Target, a bacterial nucleotidyltransferase: MRKQEALTLLANHQNTLKNFGVKSLMIFGSVARDEAHINSDVDLLVEFDRPVGLFTFVRLKRYLEEILERSVDLGTPDSLKLDLREPVFQEAIRAF

Starting minibinder, 64 residues: MLYLLPAEFAEIERELGPEDADLRDQLRALRALFPEPGADSEAGNRAMIERAEAILQAIDRKNQ

The predicted pose of the binder on its target:
């Protein structure tokens, strides 16, 4: 999946994503670097504007997989291993 | 980030009937993992996410 294609899809569904409690959504990994193969997973970081439970998080992940038609690796910034945080944030690109 | 929200578990439980004993056991097992919020391992979090996905998928199938 091309970087710009992913950014456009995520921005187009922004209102629905905000209903899940999403404050911001970023792409990182191979899609952010435009090195993704056609079936690569999409690596996403989400920030929420309120506490979100396990089942809502999973429903959000399934919704993102539906609109991107790809597997999604969904995480939050504080779920990253400490040694991975700076490299990921340096390459991350905000969809909204 | 992985929070125990009692209202969410109650909502899922309400979708289960007496015939859904297997799903109820899976939900109970998942709920039991949450008394340890300090056990924040990446592998543990991934396992909880996978179990929740399986439960939601099974509920979606029964409601079709």
């Amino acid at each position: 999946m091309r970087k710009q294609e992913a950014l456009t899809l995520l921005a187009n569904h922004q209102n629905t994503l905000k209903n899940f409690g999403v404050k911001s959504l970023m792409i990182f990994g191979s899609v952010a670097r435009d090195e993704a193969h056609i079936n690569s997973d999409v690596d996403l970081l989400v920030e929420f504007d309120r506490p979100v439970g396990l089942f809502t998080f999973v429903r959000l992940k399934r919704y993102l997989e539906e609109i991107l038609e790809r597997s999604v690796d969904l995480g939050t910034p504080d779920s990253l291993k400490l040694d991975l945080r700076e490299p990921v944030f340096q390459e991350a690109i905000r969809a909204f | 980030m992985l929070y125990l929200l009692p209202a969410e578990f109650a909502e899922i439980e309400r979708e289960l009937g007496p015939e859904d004993a297997d799903l109820r056991d899976q939900l109970r097992a998942l709920r039991a993992l949450f008394p340890e919020p300090g056990a924040d391992s990446e592998a543990g979090n991934r396992a909880m996410i996978e179990r929740a996905e399986a439960i939601l998928q099974a509920i979606d199938r029964k409601n079709q």

The site is a hydrophobic patch where the target's P51–G53 loop runs into a helix bearing L54, F55, F57 and V58, with R59, K61 and R62 along its edge. The binder meets it with three helices and its N-terminal loop. All structures here are predicted, and every verdict on binding is computed from their interfaces rather than measured. Each round mutates the best design so far, called the template.

Round 1 makes E8F in the binder's first helix. E8 lies against target G53 and F55 and hydrogen-bonds to T56 and the backbone of L54, F55 and T56. The variant comes out far behind in the prediction. The model finds no reliable placement for it, probably because the glutamate caps the exposed amides at the start of the target helix, which a phenyl ring cannot do.

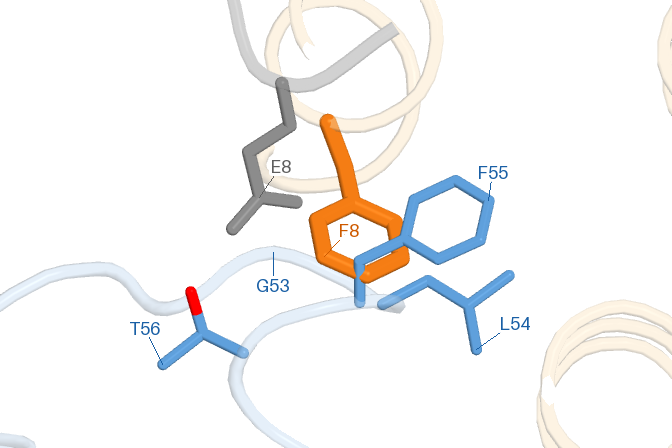
E8F laid onto the template's pose, with the old side chain gray, the new one orange and target G53, L54, F55 and T56 blue. Here and below, any dashes link polar atoms that lie close in one sampled model; the text goes by what most predictions agree on, which may be fewer bonds.

Round 2 tries E53S in the third helix, where E53 touches target V58 and forms a salt bridge with K61 but sits near the like-charged E65. The mutation is predicted to be tolerated, without gain, and the template stays. Serine only grazes target V58 and R62, so losing the attraction and the repulsion together may cancel out.

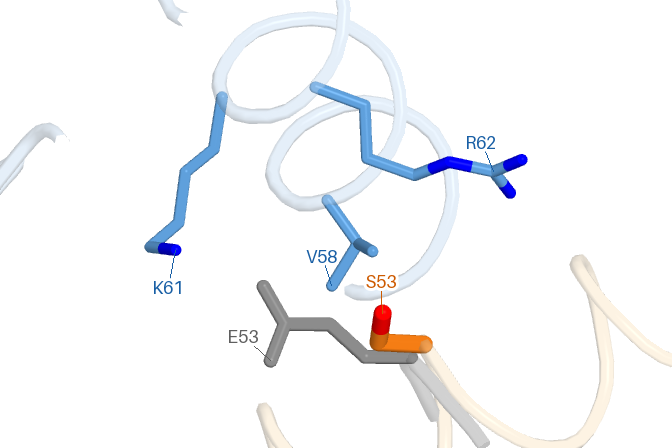
E53S beside target V58, K61 and R62.

Round 3, E53D, shortens the same partner of target K61 while keeping its charge. The variant comes out level in the prediction and is set aside. Aspartate still touches target V58 but pairs with R62, adding a backbone hydrogen bond. The K61 bridge appears dispensable.

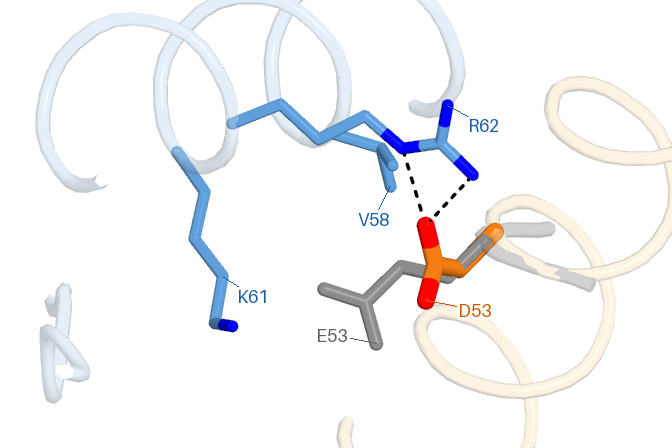
E53D with target V58, K61 and R62.

Round 4 makes M1S at the binder's N-terminus, which brushes target V52, T76 and D78. It outperforms the template in silico and replaces it. Serine keeps only faint contact with target T76 and D78. A small polar residue may suit this peripheral spot, but the contacts do not explain the gain.

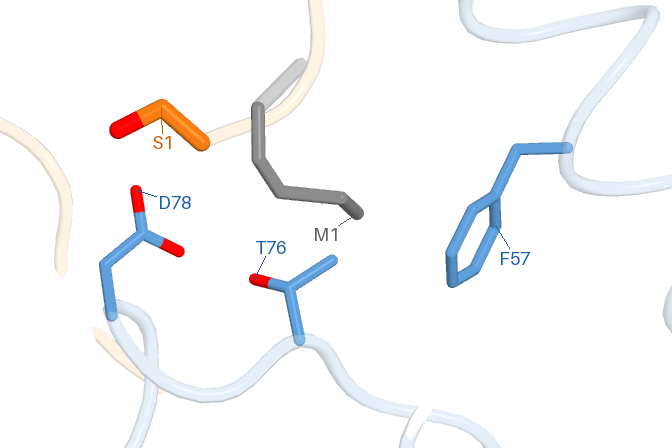
M1S near target F57, T76 and D78.

Round 5, E8W, replaces the glutamate that bonds to the start of the target helix. By the model, this variant is far less likely to bind. No dependable pose emerges, plausibly because the bulky indole cannot accept hydrogen bonds as the carboxylate does.

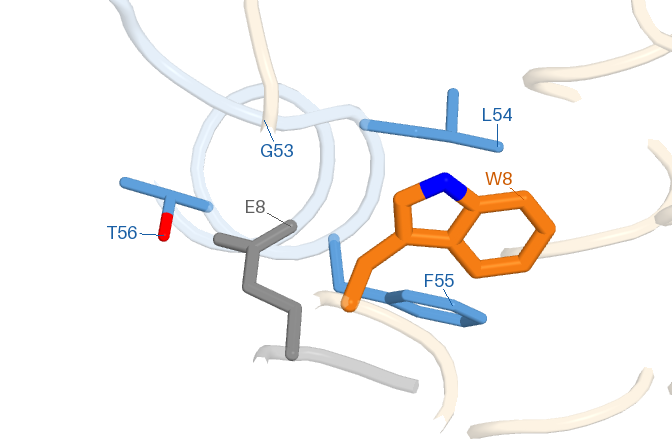
E8W laid onto the template's pose, beside target G53 through T56.

Round 6 pairs E8L, at that same position, with L56M in the third helix, where L56 rests on target F55, V58 and R59. The pair is predicted to be severely damaging, and the binder cannot be placed with confidence. Loss of the cap would fit the earlier rounds, though the two effects are not separated.

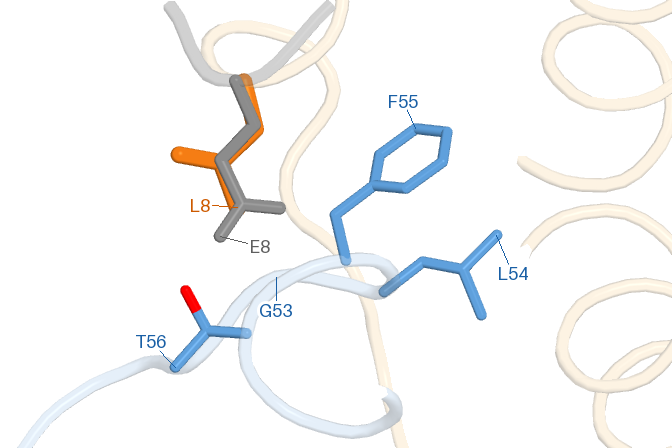
E8L laid onto the template's pose, with target G53 through T56.

Round 7 makes L2F in the N-terminal loop, where L2 touches target L54 and F57. The variant comes out ahead in the prediction and becomes the template. F2 has the same partners, and its broader ring may cover them better. Elsewhere, binder A52 reaches target V58 and binder L56 reaches target R62, while the loop loses a backbone hydrogen bond to target L54 and a contact with V52.

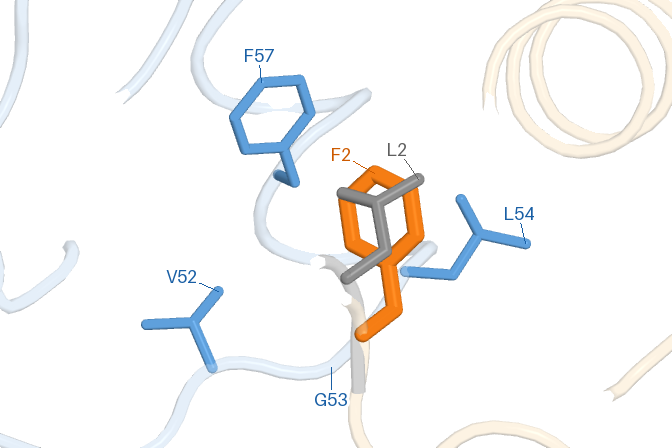
L2F against target L54 and F57.

Round 8 combines N45R and E53T in the third helix. N45 has no lasting target contact, while E53 lies by target V58, K61 and E65. The combination is predicted to be advantageous, and both mutations are carried forward. R45 now reaches target S79, T53 only skims target V58, and binder L56 leaves target R62. The arginine's reach is a plausible cause, but neither mutation is tested alone.

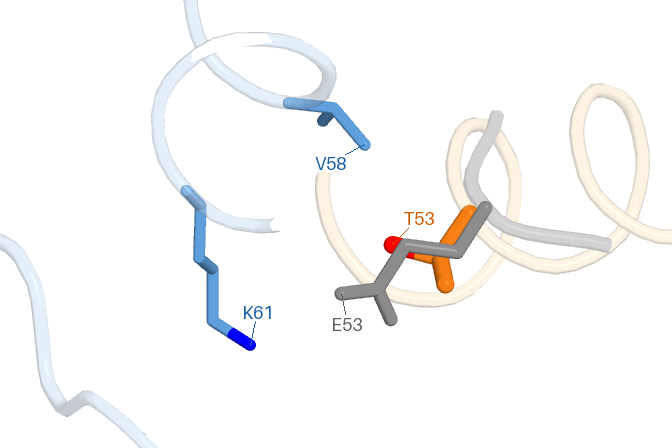
E53T next to target V58 and K61.

Round 9 tests A52F in the third helix, where alanine nestles among target L54, F55 and V58. It underperforms heavily in silico. The model settles on no convincing complex, suggesting that a ring cannot fit where the methyl group sits.

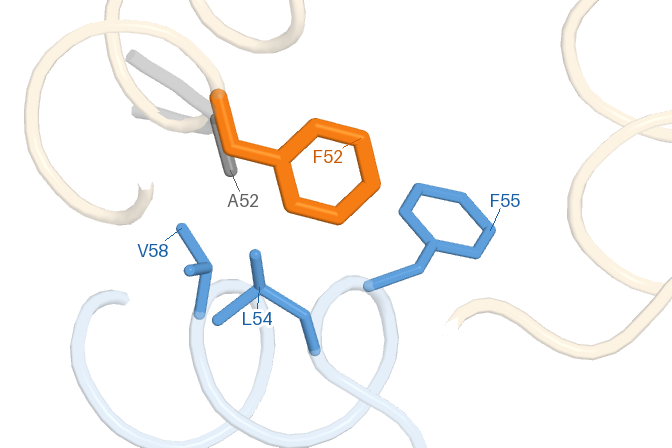
A52F with target L54, F55 and V58.

Round 10 makes M48K, also in the third helix, at a residue touching target L54. The variant is about as likely to bind, by the model, and is not kept. Lysine preserves the contact, presumably through its aliphatic stem, leaving its charge free to face solvent.

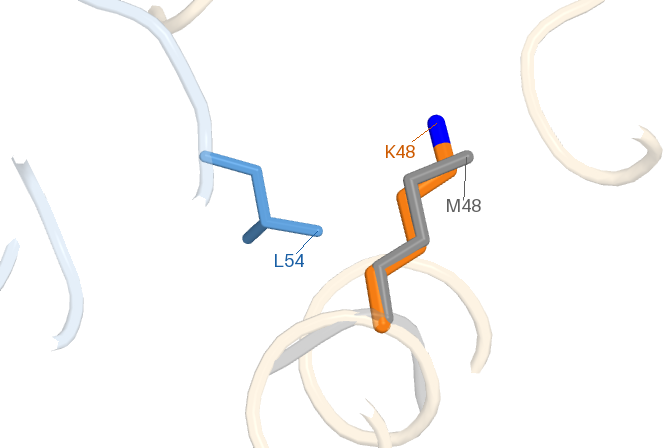
M48K beside target L54.

Round 11, A52L, puts leucine in place of the alanine facing target L54, F55 and V58. It falls far behind in the prediction, with no trustworthy pose. Since aliphatic and aromatic replacements fare alike, size is the likely problem.

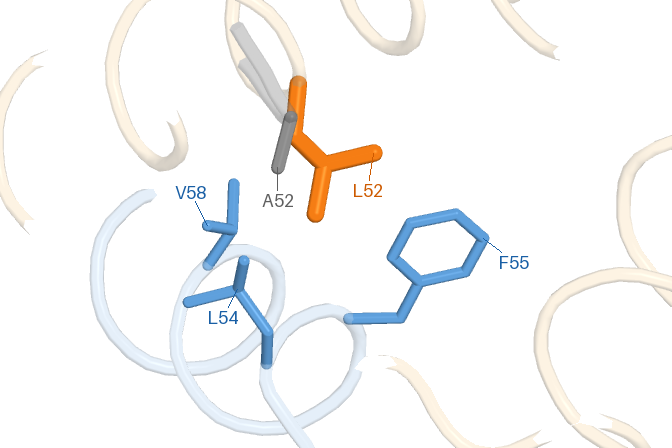
A52L among target L54, F55 and V58.

Round 12 makes F9L in the first helix, where F9 leans on target F55. The change is predicted to be tolerated, and the template stands. L9 hardly reaches target F55, binder E8 loses its bonds to the backbone of target L54 and F55, and binder Y3 leaves target P51. The loop may compensate, as Y3 gains a backbone bond to target L54 and binder L4 settles against target L54 and F55.

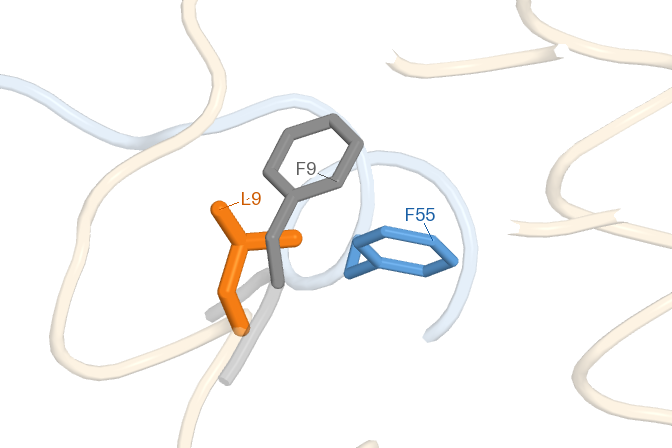
F9L next to target F55.

Round 13 joins F9M with A52I. Both original residues touch target F55, and A52 also meets L54 and V58. The variant underperforms by a wide margin in silico. The new side chains keep those partners, but binder E8 and L30 lose interactions with target L54 and the loop shifts, while binder E15 gains a salt bridge to target R59. Crowding at binder position 52 would fit, although F9M may contribute.

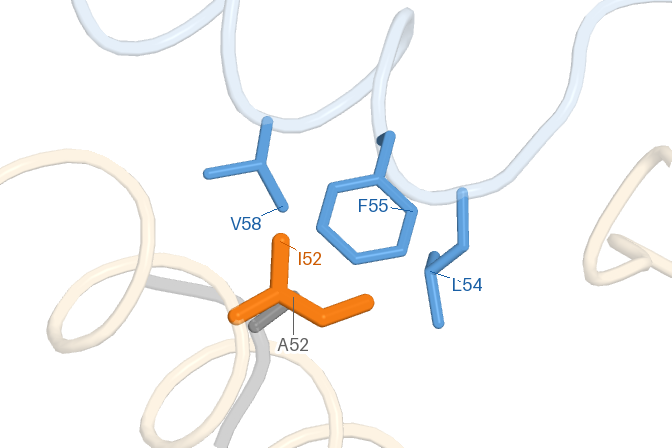
A52I against target L54, F55 and V58.

Round 14 tries L27V in the second helix, another neighbor of target F55. The prediction puts it level with the template, which is retained. Valine makes no persistent target contact, so this part of the packing seems expendable.

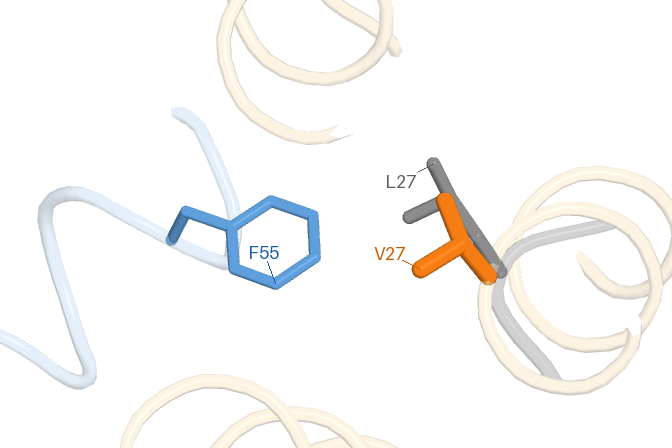
L27V with target F55.

Round 15 makes A47L at a third-helix position with no stable target contact. By the model, the variant is more likely to bind, and it becomes the template. Leucine does not engage the target either, so the contacts offer no explanation. It might steady the binder's own fold.

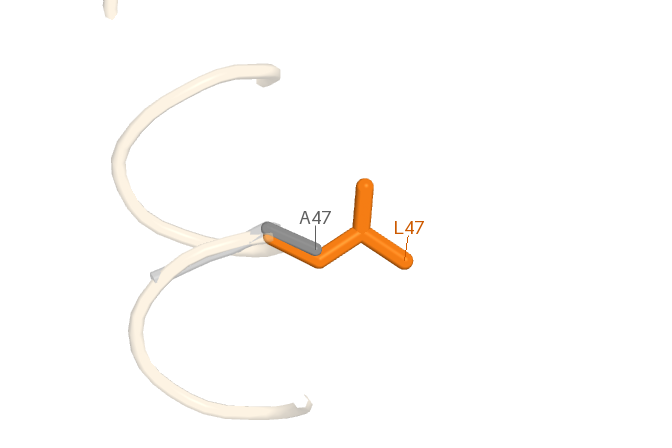
A47L, with no target residue close enough to draw.

Round 16 introduces L5D in the N-terminal loop, where L5 covers target G53. It performs about the same in silico and is not adopted. Aspartate only brushes the glycine. Binder Y3 loses its backbone bond to target V52 but now lies against V52 and G53, perhaps filling in.

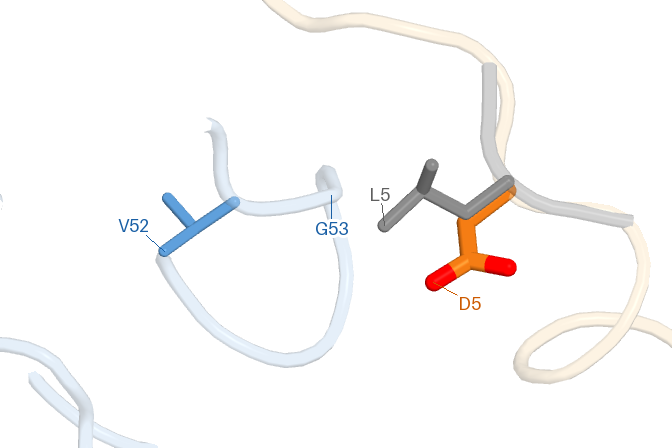
L5D near target V52 and G53.

Round 17 combines L5S and E8F, changing the leucine over target G53 and the glutamate capping the target helix. The result is predicted to be strongly damaging. S5 loses touch with the target, and F8 meets target F55 without the hydrogen bonds. Around F55, binder L4 and I55 take over from F9 and L27. The missing cap is the likeliest cause, given E8F alone in round 1.

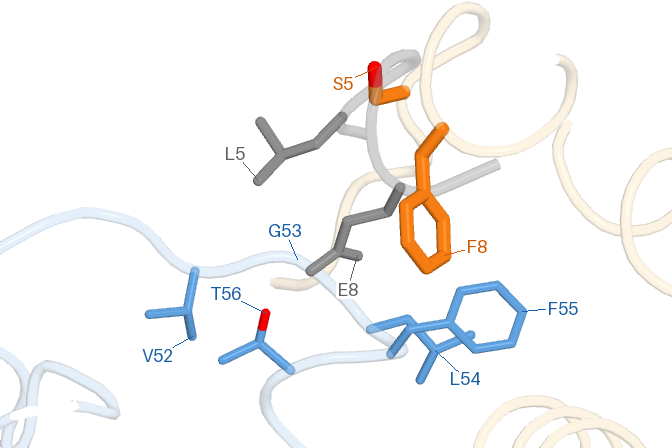
E8F and L5S with target V52 through T56.

Round 18 pairs F9S with Q57V in the third helix. F9 contacts target F55, while Q57 just reaches target R62. The variant comes out behind in the prediction. V57 remains marginal, S9 leaves the interface, the loop rearranges and binder R45 loses target S79. Since leucine is tolerated at binder position 9, lost hydrophobic bulk may be responsible, though F9S is not isolated.

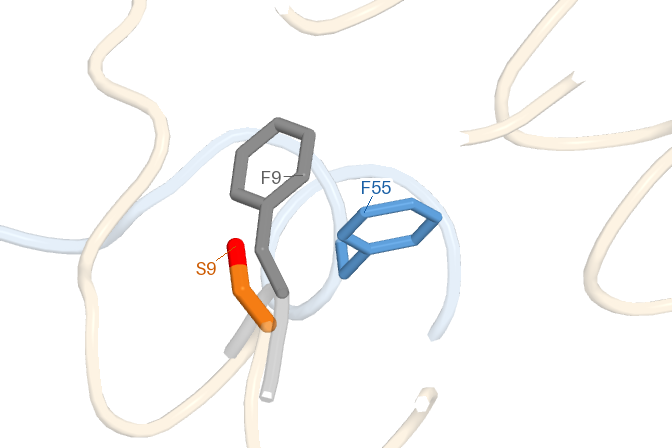
F9S beside target F55.

Round 19 makes Y3F and L5F in the N-terminal loop. Y3 rests on target P51 and shares a backbone hydrogen bond with V52, and L5 touches target G53. The pair is predicted to be tolerated, leaving the template unchanged. F3 keeps target P51 but loses the bond, while F5 spreads across target P51, V52 and G53, possibly an even trade.

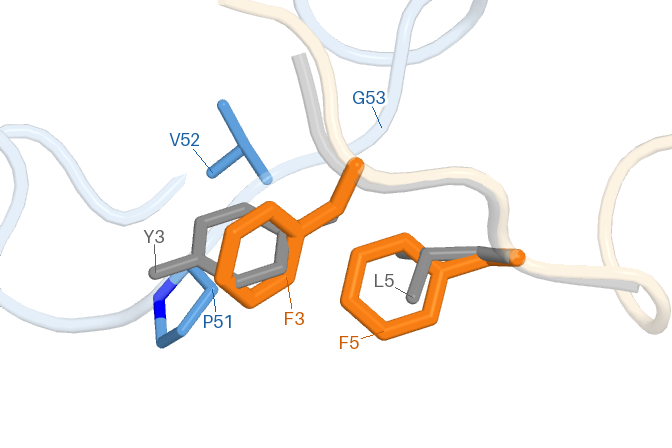
Y3F and L5F along target P51, V52 and G53.

The best design carries M1S, L2F, N45R, A47L and E53T. It comes out far ahead of the start in the prediction, with a confidently modelled interface.

Its sequence: SFYLLPAEFAEIERELGPEDADLRDQLRALRALFPEPGADSEAGRRLMIERATAILQAIDRKNQ

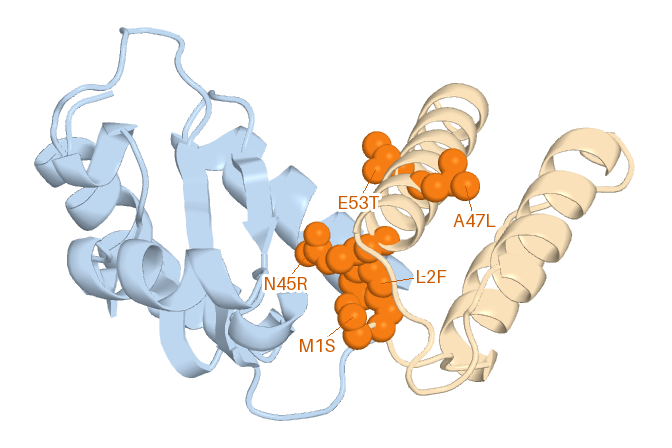
The final complex, with the target pale blue, the binder pale orange and the side chains that differ from the start as orange spheres.

Against this target, the predictions favor a glutamate at binder position 8 to cap the target helix at L54–T56, and a small residue, alanine, at binder position 52 against target L54, F55 and V58. Around these they favor hydrophobic cover: phenylalanine at binder position 2 over target L54 and F57, and phenylalanine or leucine at position 9 near target F55. Binder I12, L30, F34, I49 and L56 complete the modelled patch, though none is varied alone.

At the rim, the best model pairs binder D60 with target R62 and binder E42 with target K81, and rests binder R45 on target S79. The predictions also prefer binder S1 and L47, for reasons the contacts leave open, and allow some latitude at positions 3, 5, 27, 48 and 53. They argue against hydrophobic replacements for E8, added bulk at A52 and, less certainly, a small polar residue in place of F9.